# Antibody Fv designs against a carrier domain-containing protein

The target is a carrier domain-containing protein from Alphaproteobacteria.

Target sequence: MDRAEVDTRIRTIIEPFNKKGVEITDATTFQNDLEFDSLTVMDFVAEIEDEFDIIISMNQQAEIENYGQLVDAVTKMASD

Starting Fv, with heavy chain (HC) and light chain (LC) each numbered sequentially: VH: QVQLQESGPGLVAPSQSLSITCTVSGFSIKIRMLNWVRQPPGKGLEWLGMINRGAVLNYNSALKSRLSISKDNSKSQVFLKMNSLHTDDTARYYCARLRVGPRHYWGQGTTLTVSS VL: DIVLTQSPASLSASVGETVTITCRASGNADIYLAWYQQKQGKSPQLLVYYAFKLADGVPSRFSGSGSGTQYSLKINSLQPEDFGSYYCQHISPNYVTFGGGTKLEIK

In silico complex, binder last:
């Protein structure tokens, strides 16, 4: 699965979480721009893990600060 | 609606082989992993193995020499084969989709009795 | 692989009591720990995932907690329908493992 397909699917998943209607670019941060709290991050990550059939460790989640990093990480994991 | 349905022989003699089929609807096994789990009467749950979207196989190490998992994506079926059956292999056998998140699905299971 | 040690193996308690079941992981389970309830003759039912999140429809008297190698399931104000067996479960990309189970009997 290439990065463009991953990006498209994640944009669908994030939509109900993006309450403020923030523009999503690779640089968009989850904490500061999207204002996700920790429970929101967990719900969002659970949807990602189910969609792509992957497991994102707590250490990996902690290192993912912006949207582009998430897309890159999921692209790598979903490619096996 | 997601449905997992196990089917198997019910009764098998010792030293014979087991073959159980899991028929899946509501999601694609081409892109989703499945697990096999068993439960001997009155005992706990024991993971047997899994098959992922690339047909990569992982088995319970204690049983690996006797287990074979395969699938047919076009029929939406996953297969469990176990050789050299012993009476201790008497159990209820489940196929299950198990994840870290909330979407877990279990079949109702099929009972195997290993007896002369 | 991570091994889960569940305790106690069996437990008797009265309706209205609070009970706690523990699950010790042989290594860091990274909160990828689930709890199941199983009634006799039925398939397991998910209670808790991510160590502390309740599955849909699970009563709020159930709660999960823990991190690293130590996890617990707590049942407040025990009800007659809580009778059954309880299992912890850990999942990684390569395997799934279950605790040995706890049989909960209501007095």

Nothing here was assayed: all structures and binding effects are model predictions.

## CDR2 loops and the light-chain face

In design 1, upon mutations HC R53K and LC K53R, S92D and P93Q, the complex is predicted to form more readily. HC Lys53 gives up the arginine's salt bridge to target Asp80 and its hydrogen bonds to the target backbone. LC Arg53 keeps the salt bridge to target Asp43 and adds packing against Leu39 and Met42. LC Gln93 hydrogen-bonds to the backbone of target Ile55, which proline cannot do, while LC Asp92 stays peripheral. The LC gains may outweigh the HC losses, though no mutation is isolated. This becomes the baseline.

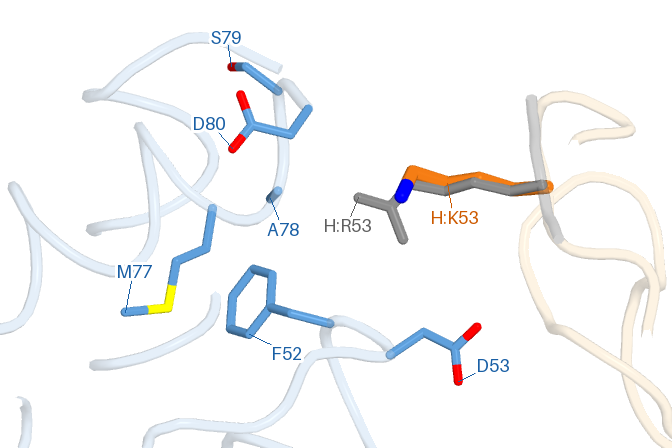
HC R53K near target Asp53, Ala78 and Asp80, with the old side chain gray, the new one orange and target residues blue. The close-ups each come from a single predicted structure, whose polar contacts are dashed; the description keeps to bonds found in a majority of the models.

Design 2 evaluates HC R97H and P102L with LC Y32P and Y50W, and the result is a far looser predicted binder than the baseline. HC His97, shorter and mostly neutral, loses the salt bridges to target Asp50 and Asp53. LC Pro32 abandons target Ile55 and Ile56, and LC Trp50 packs against target Met42 and Met58 but drops the hydrogen bond to Glu49. HC Leu102 makes no lasting contact. The lost polar interactions are a likely cause, and the baseline stays.

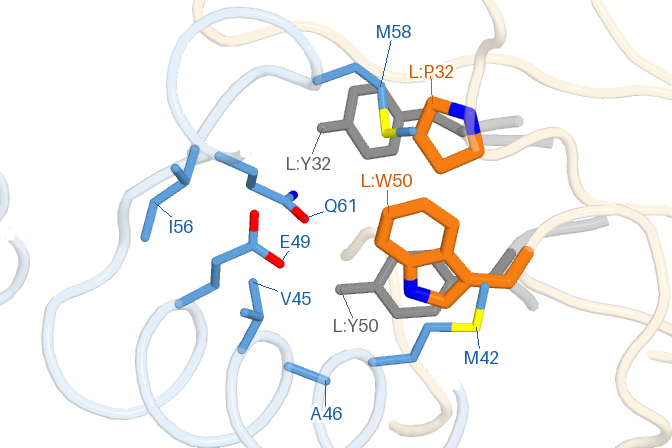
LC Y50W and Y32P with target Met42, Glu49, Ile56 and Met58.

## Heavy-chain loops around target Asp53 and Glu49

In terms of predicted binding, HC M33H with LC D92Y makes design 3 inferior to the baseline. HC His33 keeps methionine's contacts with target Asp53 and adds a hydrogen bond, while LC Tyr92 only grazes target Ile55. HC Val100 stops packing against target Glu49, but the contacts offer no clear explanation. Neither mutation is kept.

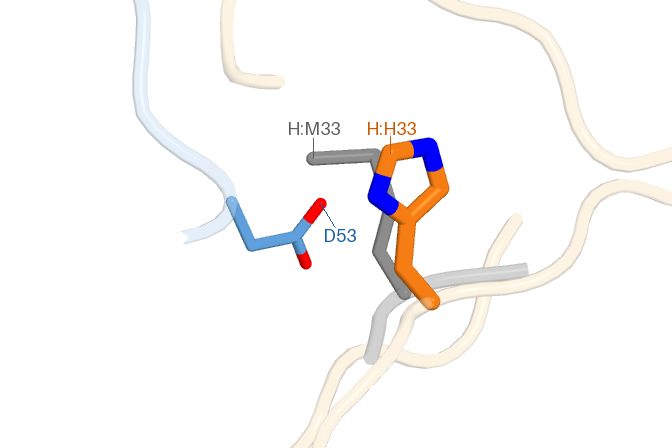
HC M33H beside target Asp53.

The HC K53V, R99K and V100M and LC R53H mutations of design 4 severely compromise predicted affinity. In the baseline, HC Arg99 pairs with target Asp53, HC Val100 rests on target Glu49 and Ile55, and LC Arg53 pairs with target Asp43. The variant cannot be placed reliably on the target, so its contacts are unknown and it is dropped.

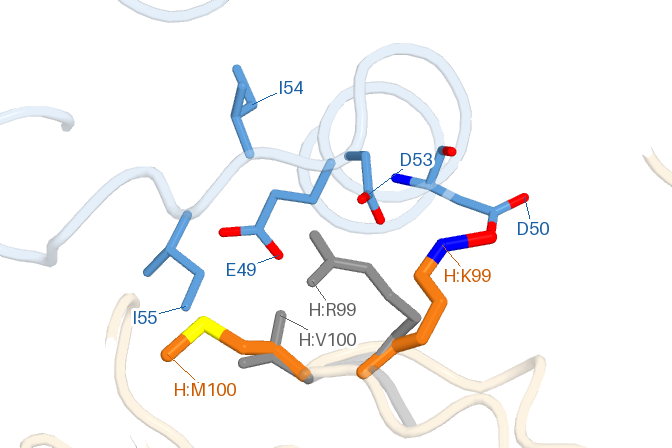
HC R99K and V100M with target Glu49, Asp53 and Ile55.

The sequence containing HC V100R, design 5, is predicted to bind more tightly. Valine only packs against target Glu49 and Ile55. Arginine still packs against Ile55, but also forms a salt bridge with Glu49 and hydrogen-bonds to the Ile56 backbone. Its long stem and charged tip appear to suit a site where hydrophobic and acidic groups meet. LC Tyr32 moves from target Ile55 and Ile56 to Met58 and Gln61, and LC Tyr50 releases target Glu49. This is the new baseline.

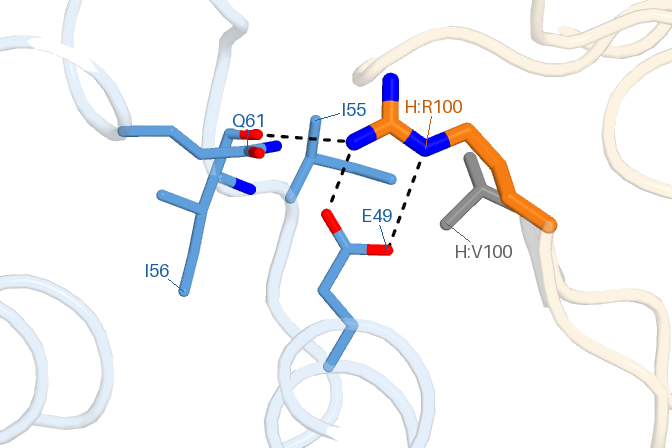
HC V100R with target Glu49, Ile55, Ile56 and Gln61.

Design 6, the HC R99Y and LC Y32R variant, is computed to bind worse than the baseline. HC Tyr99 still hydrogen-bonds to the target backbone but cannot form the salt bridge to Asp53. LC Arg32 leaves target Met58 and Gln61 for Glu49 and the Ile56 backbone, where HC Arg100 loses its hydrogen bond. The arginines may be competing for one site. The baseline is unchanged.

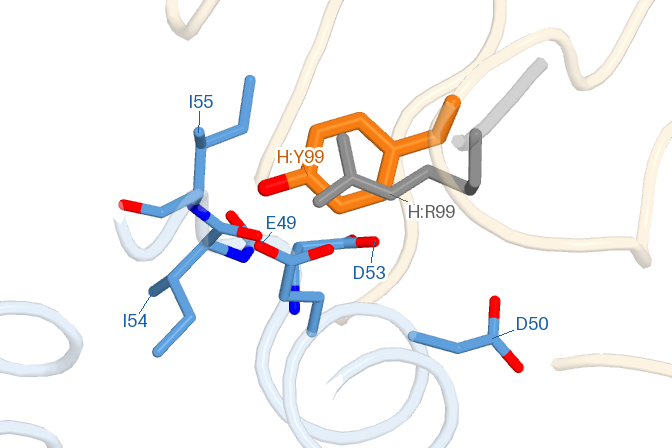
HC R99Y with target Glu49, Asp53 and Ile54.

Upon HC I31D, R32H, M33Q and P102S in design 7, the complex is expected to form less readily. HC His32 loses the salt bridge and hydrogen bond to target Glu51, although it also removes a like charge from beside target Arg9. HC Gln33 keeps its backbone hydrogen bond to target Asp53 but not the packing, and HC Ser102 has no stable contact. HC Asp31 brings negative charge near target Asp53, which may add to the cost. None is carried forward.

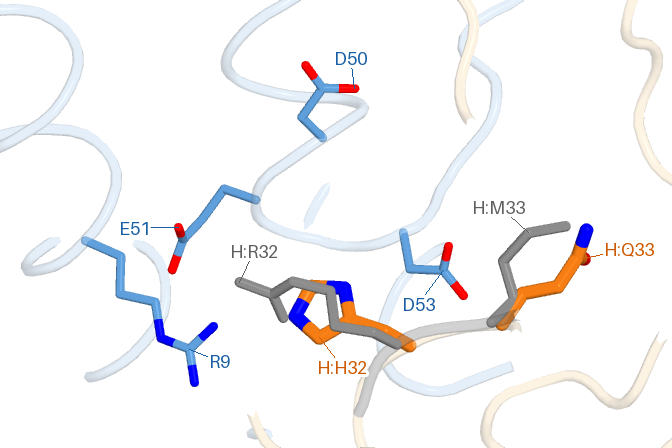
HC R32H and M33Q with target Arg9, Glu51 and Asp53.

## The helix around target Asp43, and CDR-H1

Design 8 evaluates HC R97K with LC Y50R, giving a tighter predicted binder than the baseline. LC Arg50 keeps packing against target Met42 and trades tyrosine's other contacts for a salt bridge to Asp43. HC Lys97 holds target Asp53 but releases Asp50. The pose shifts: HC Arg32 leaves target Glu51, and HC Phe27, Ile29 and Lys30 settle against target Asp53, Phe52 and Asp80, respectively. This broader CDR-H1 contact may matter as much as the new salt bridge. Both mutations enter the baseline.

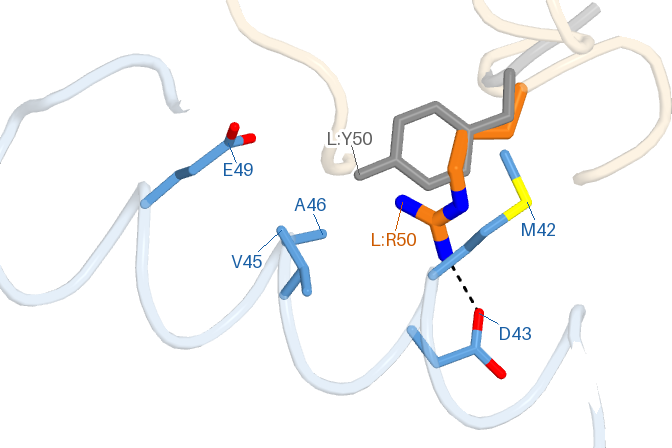
LC Y50R with target Met42, Asp43 and Ala46.

For predicted binding, HC I31S leaves design 9 far inferior to the baseline. Isoleucine and serine alike only brush target Asp53, so direct contact does not explain the drop. However, HC Phe27, Ile29 and Lys30 all lose their packing, suggesting that isoleucine supports the shape of the loop. HC Ile31 stays.

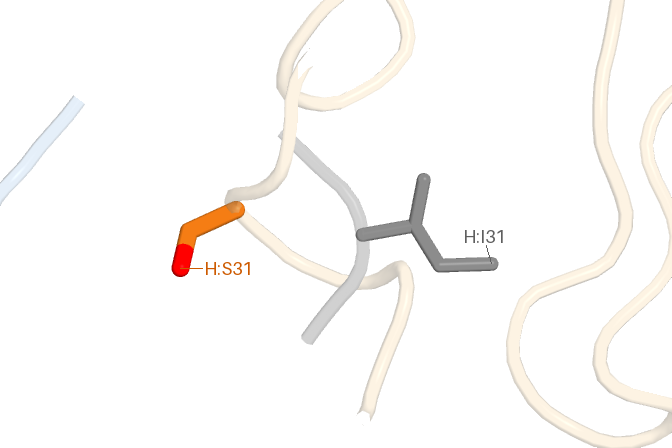
HC I31S, with the old binder laid onto the new pose and no target residue close enough to draw.

The HC R32Y mutation in design 10 compromises predicted affinity. In the baseline, this arginine forms a salt bridge with target Asp80 and hydrogen-bonds to the backbones of Phe52 and Ala78. Tyrosine retains only the contacts with target Asp53, and HC Ile29 and Lys30 disengage. A new backbone hydrogen bond between HC Gly54 and target Asp80 apparently cannot make up for the charged tip. The arginine is retained.

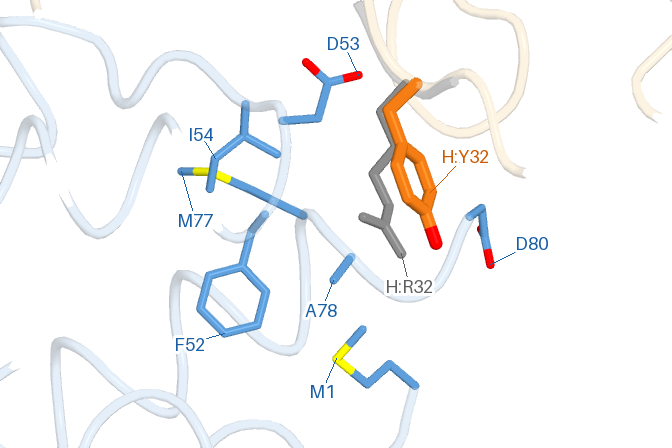
HC R32Y with target Phe52, Asp53, Ala78 and Asp80.

## The rim and CDR-L2

The sequence containing HC N58Y and LC N94Y, design 11, is predicted to bind far more loosely. Neither position holds a contact with the target before or after. Yet the pose shifts, HC Arg32 returns to target Glu51, and the packing of HC Phe27, Ile29 and Lys30 disappears. The bulky rings presumably act indirectly, and both are discarded.

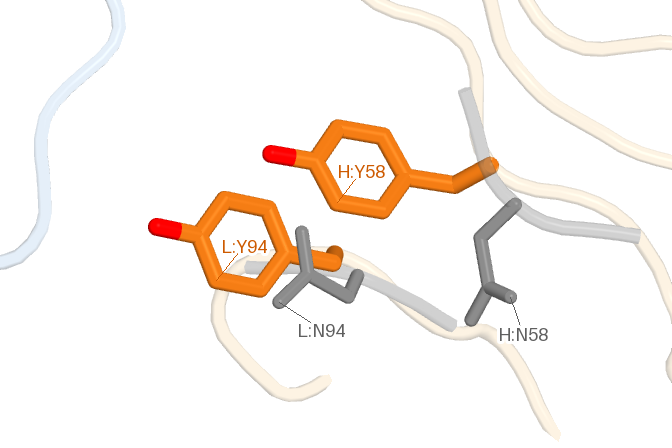
HC N58Y and LC N94Y, with the old binder laid onto the new pose and no target residue close enough to draw.

Compared with the baseline, the LC R50N variant, design 12, has weaker computed binding. Short, neutral asparagine loses the salt bridge to target Asp43 and hardly reaches Met42. With no other mutation present, this suggests that arginine's length and charge contribute in their own right. LC Arg50 stays.

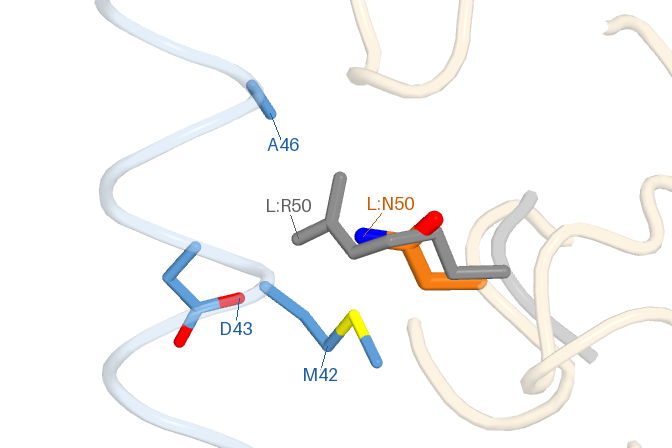
LC R50N with target Met42, Asp43 and Ala46.

Upon HC P102Y and LC H90L in design 13, the complex is predicted to form much less readily. HC Tyr102 remains marginal, skimming target Glu47 and Asp50, while LC Leu90 loses histidine's packing against target Met58. HC Phe27 and Ile29 also lose their packing, and HC Arg32 its backbone hydrogen bond to target Asp53. Either mutation could be responsible, and neither is kept.

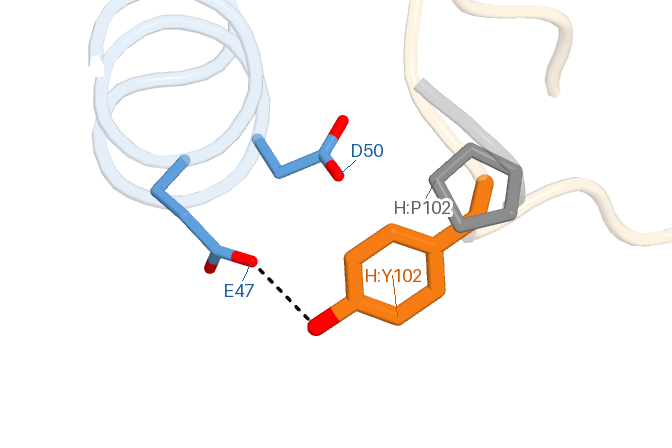
HC P102Y beside target Glu47 and Asp50.

## CDR-H1 and the target loop around Ile55

Design 14 combines HC M33Q with LC R50Y and is a far looser predicted binder than the baseline. HC Gln33 loses methionine's packing against target Asp53 and Ile55, along with the backbone hydrogen bond. LC Tyr50 recovers its earlier contacts with target Met42 and Ala46 at the expense of the Asp43 salt bridge. The pose shifts and HC Phe27, Ile29 and Lys30 come away, so the cost is probably spread across the interface. The baseline holds.

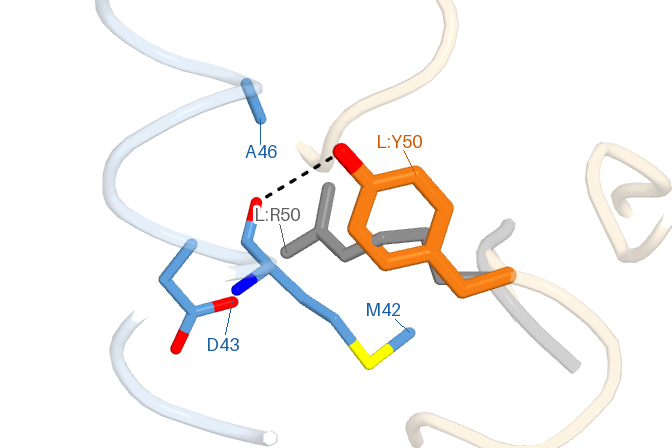
LC R50Y with target Met42, Asp43 and Ala46.

In predicted binding, HC M33H alone makes design 15 far inferior to the baseline. As in design 3, histidine adds a hydrogen bond to target Asp53, but here it also forfeits packing against Ile55. The pose shifts, the packing of HC Phe27, Ile29 and Lys30 is lost, and HC Arg32 ends up near the like-charged target Arg9. Flexible, nonpolar methionine seems to fit better than a polar ring, and it is retained.

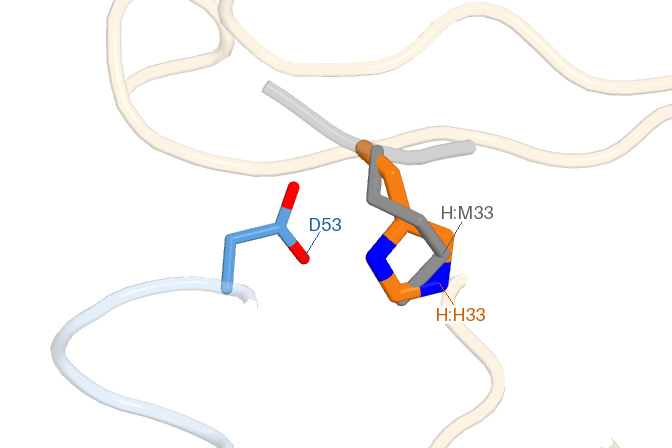
HC M33H beside target Asp53, with the old binder laid onto the new pose.

The HC R100I and LC R53Y, I91H and Q93L mutations of design 16 sharply reduce predicted affinity. They remove the arginines that pair with target Glu49 and Asp43, the isoleucine that packs against Ile55, and the glutamine that hydrogen-bonds to the Ile55 backbone. No trustworthy pose emerges, so the individual effects are unknown. The baseline is unchanged.

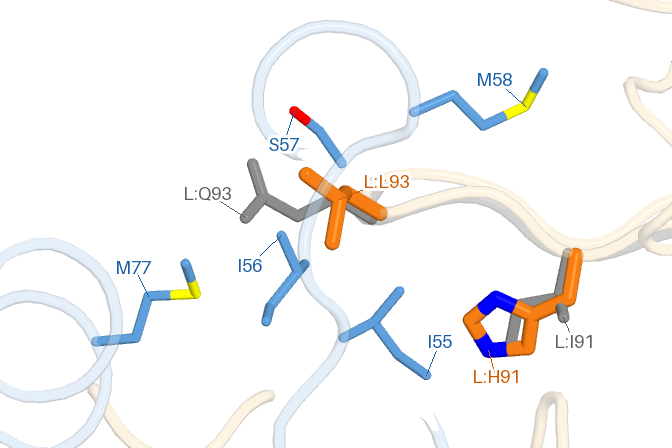
LC Q93L and I91H with target Ile55, Ser57 and Met58, the variant laid onto the earlier design's pose.

The sequence containing HC K97R, R100G and P102T with LC Y32R, design 17, is expected to bind far more loosely. HC Gly100 loses the contacts with target Glu49 and Ile56. LC Arg32 takes them over but surrenders tyrosine's contacts with target Met42, Met58 and Gln61. HC Arg97 adds a hydrogen bond to the target Asp50 backbone, and HC Thr102 makes no steady contact. The pose shifts, again stripping away the packing of HC Phe27, Ile29 and Lys30. Moving the charge to the LC apparently fails to compensate, and the mutations are dropped.

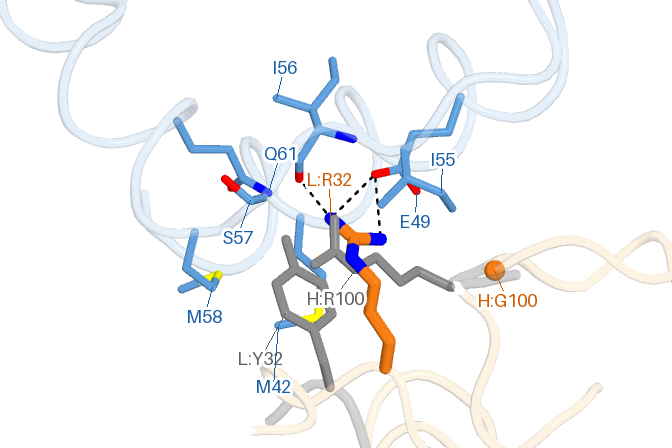
LC Y32R and HC R100G with target Met42, Glu49, Ile56, Met58 and Gln61.

## The interface as a whole

The best overall is design 8, which carries HC R53K, R97K and V100R and LC Y50R, K53R, S92D and P93Q. It is predicted to bind far better than the starting Fv, with a confidently modelled interface.

Final sequence: VH: QVQLQESGPGLVAPSQSLSITCTVSGFSIKIRMLNWVRQPPGKGLEWLGMINKGAVLNYNSALKSRLSISKDNSKSQVFLKMNSLHTDDTARYYCAKLRRGPRHYWGQGTTLTVSS VL: DIVLTQSPASLSASVGETVTITCRASGNADIYLAWYQQKQGKSPQLLVYRAFRLADGVPSRFSGSGSGTQYSLKINSLQPEDFGSYYCQHIDQNYVTFGGGTKLEIK

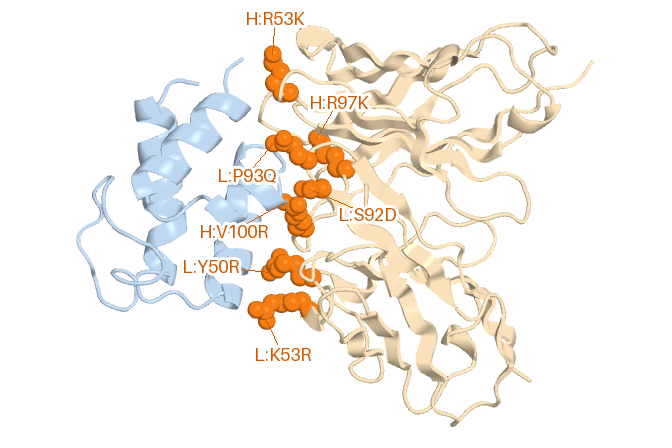
The whole final complex, with the target pale blue, the binder pale orange and side chains that differ from the start as orange spheres.

The predictions favor long, positively charged side chains facing the target's acidic residues. LC Arg50 and Arg53 meet target Asp43, HC Arg100 meets Glu49, HC Lys97, Arg99 and Arg103 cover Glu47, Asp50 and Asp53 between them, and HC Arg32 reaches Asp80. Single mutations support arginine most directly at HC 32, HC 100 and LC 50.

They also favor packing between these charges: HC Met33 and LC Ile91 on target Ile55, LC Tyr32 on target Met42, Met58 and Gln61, and LC His90 on target Met58. LC Gln93 supplies a hydrogen-bond donor for the target Ile55 backbone.

The predictions disfavor neutral replacements for the salt-bridging residues and polar ones at HC 31 or 33. Arginine at LC 32 and added bulk at the rim also fare poorly, though only tested in combination. Many of the largest predicted losses coincide with HC Phe27, Ile29 and Lys30 leaving the target, so a new local contact appears to be worth little if it unseats CDR-H1.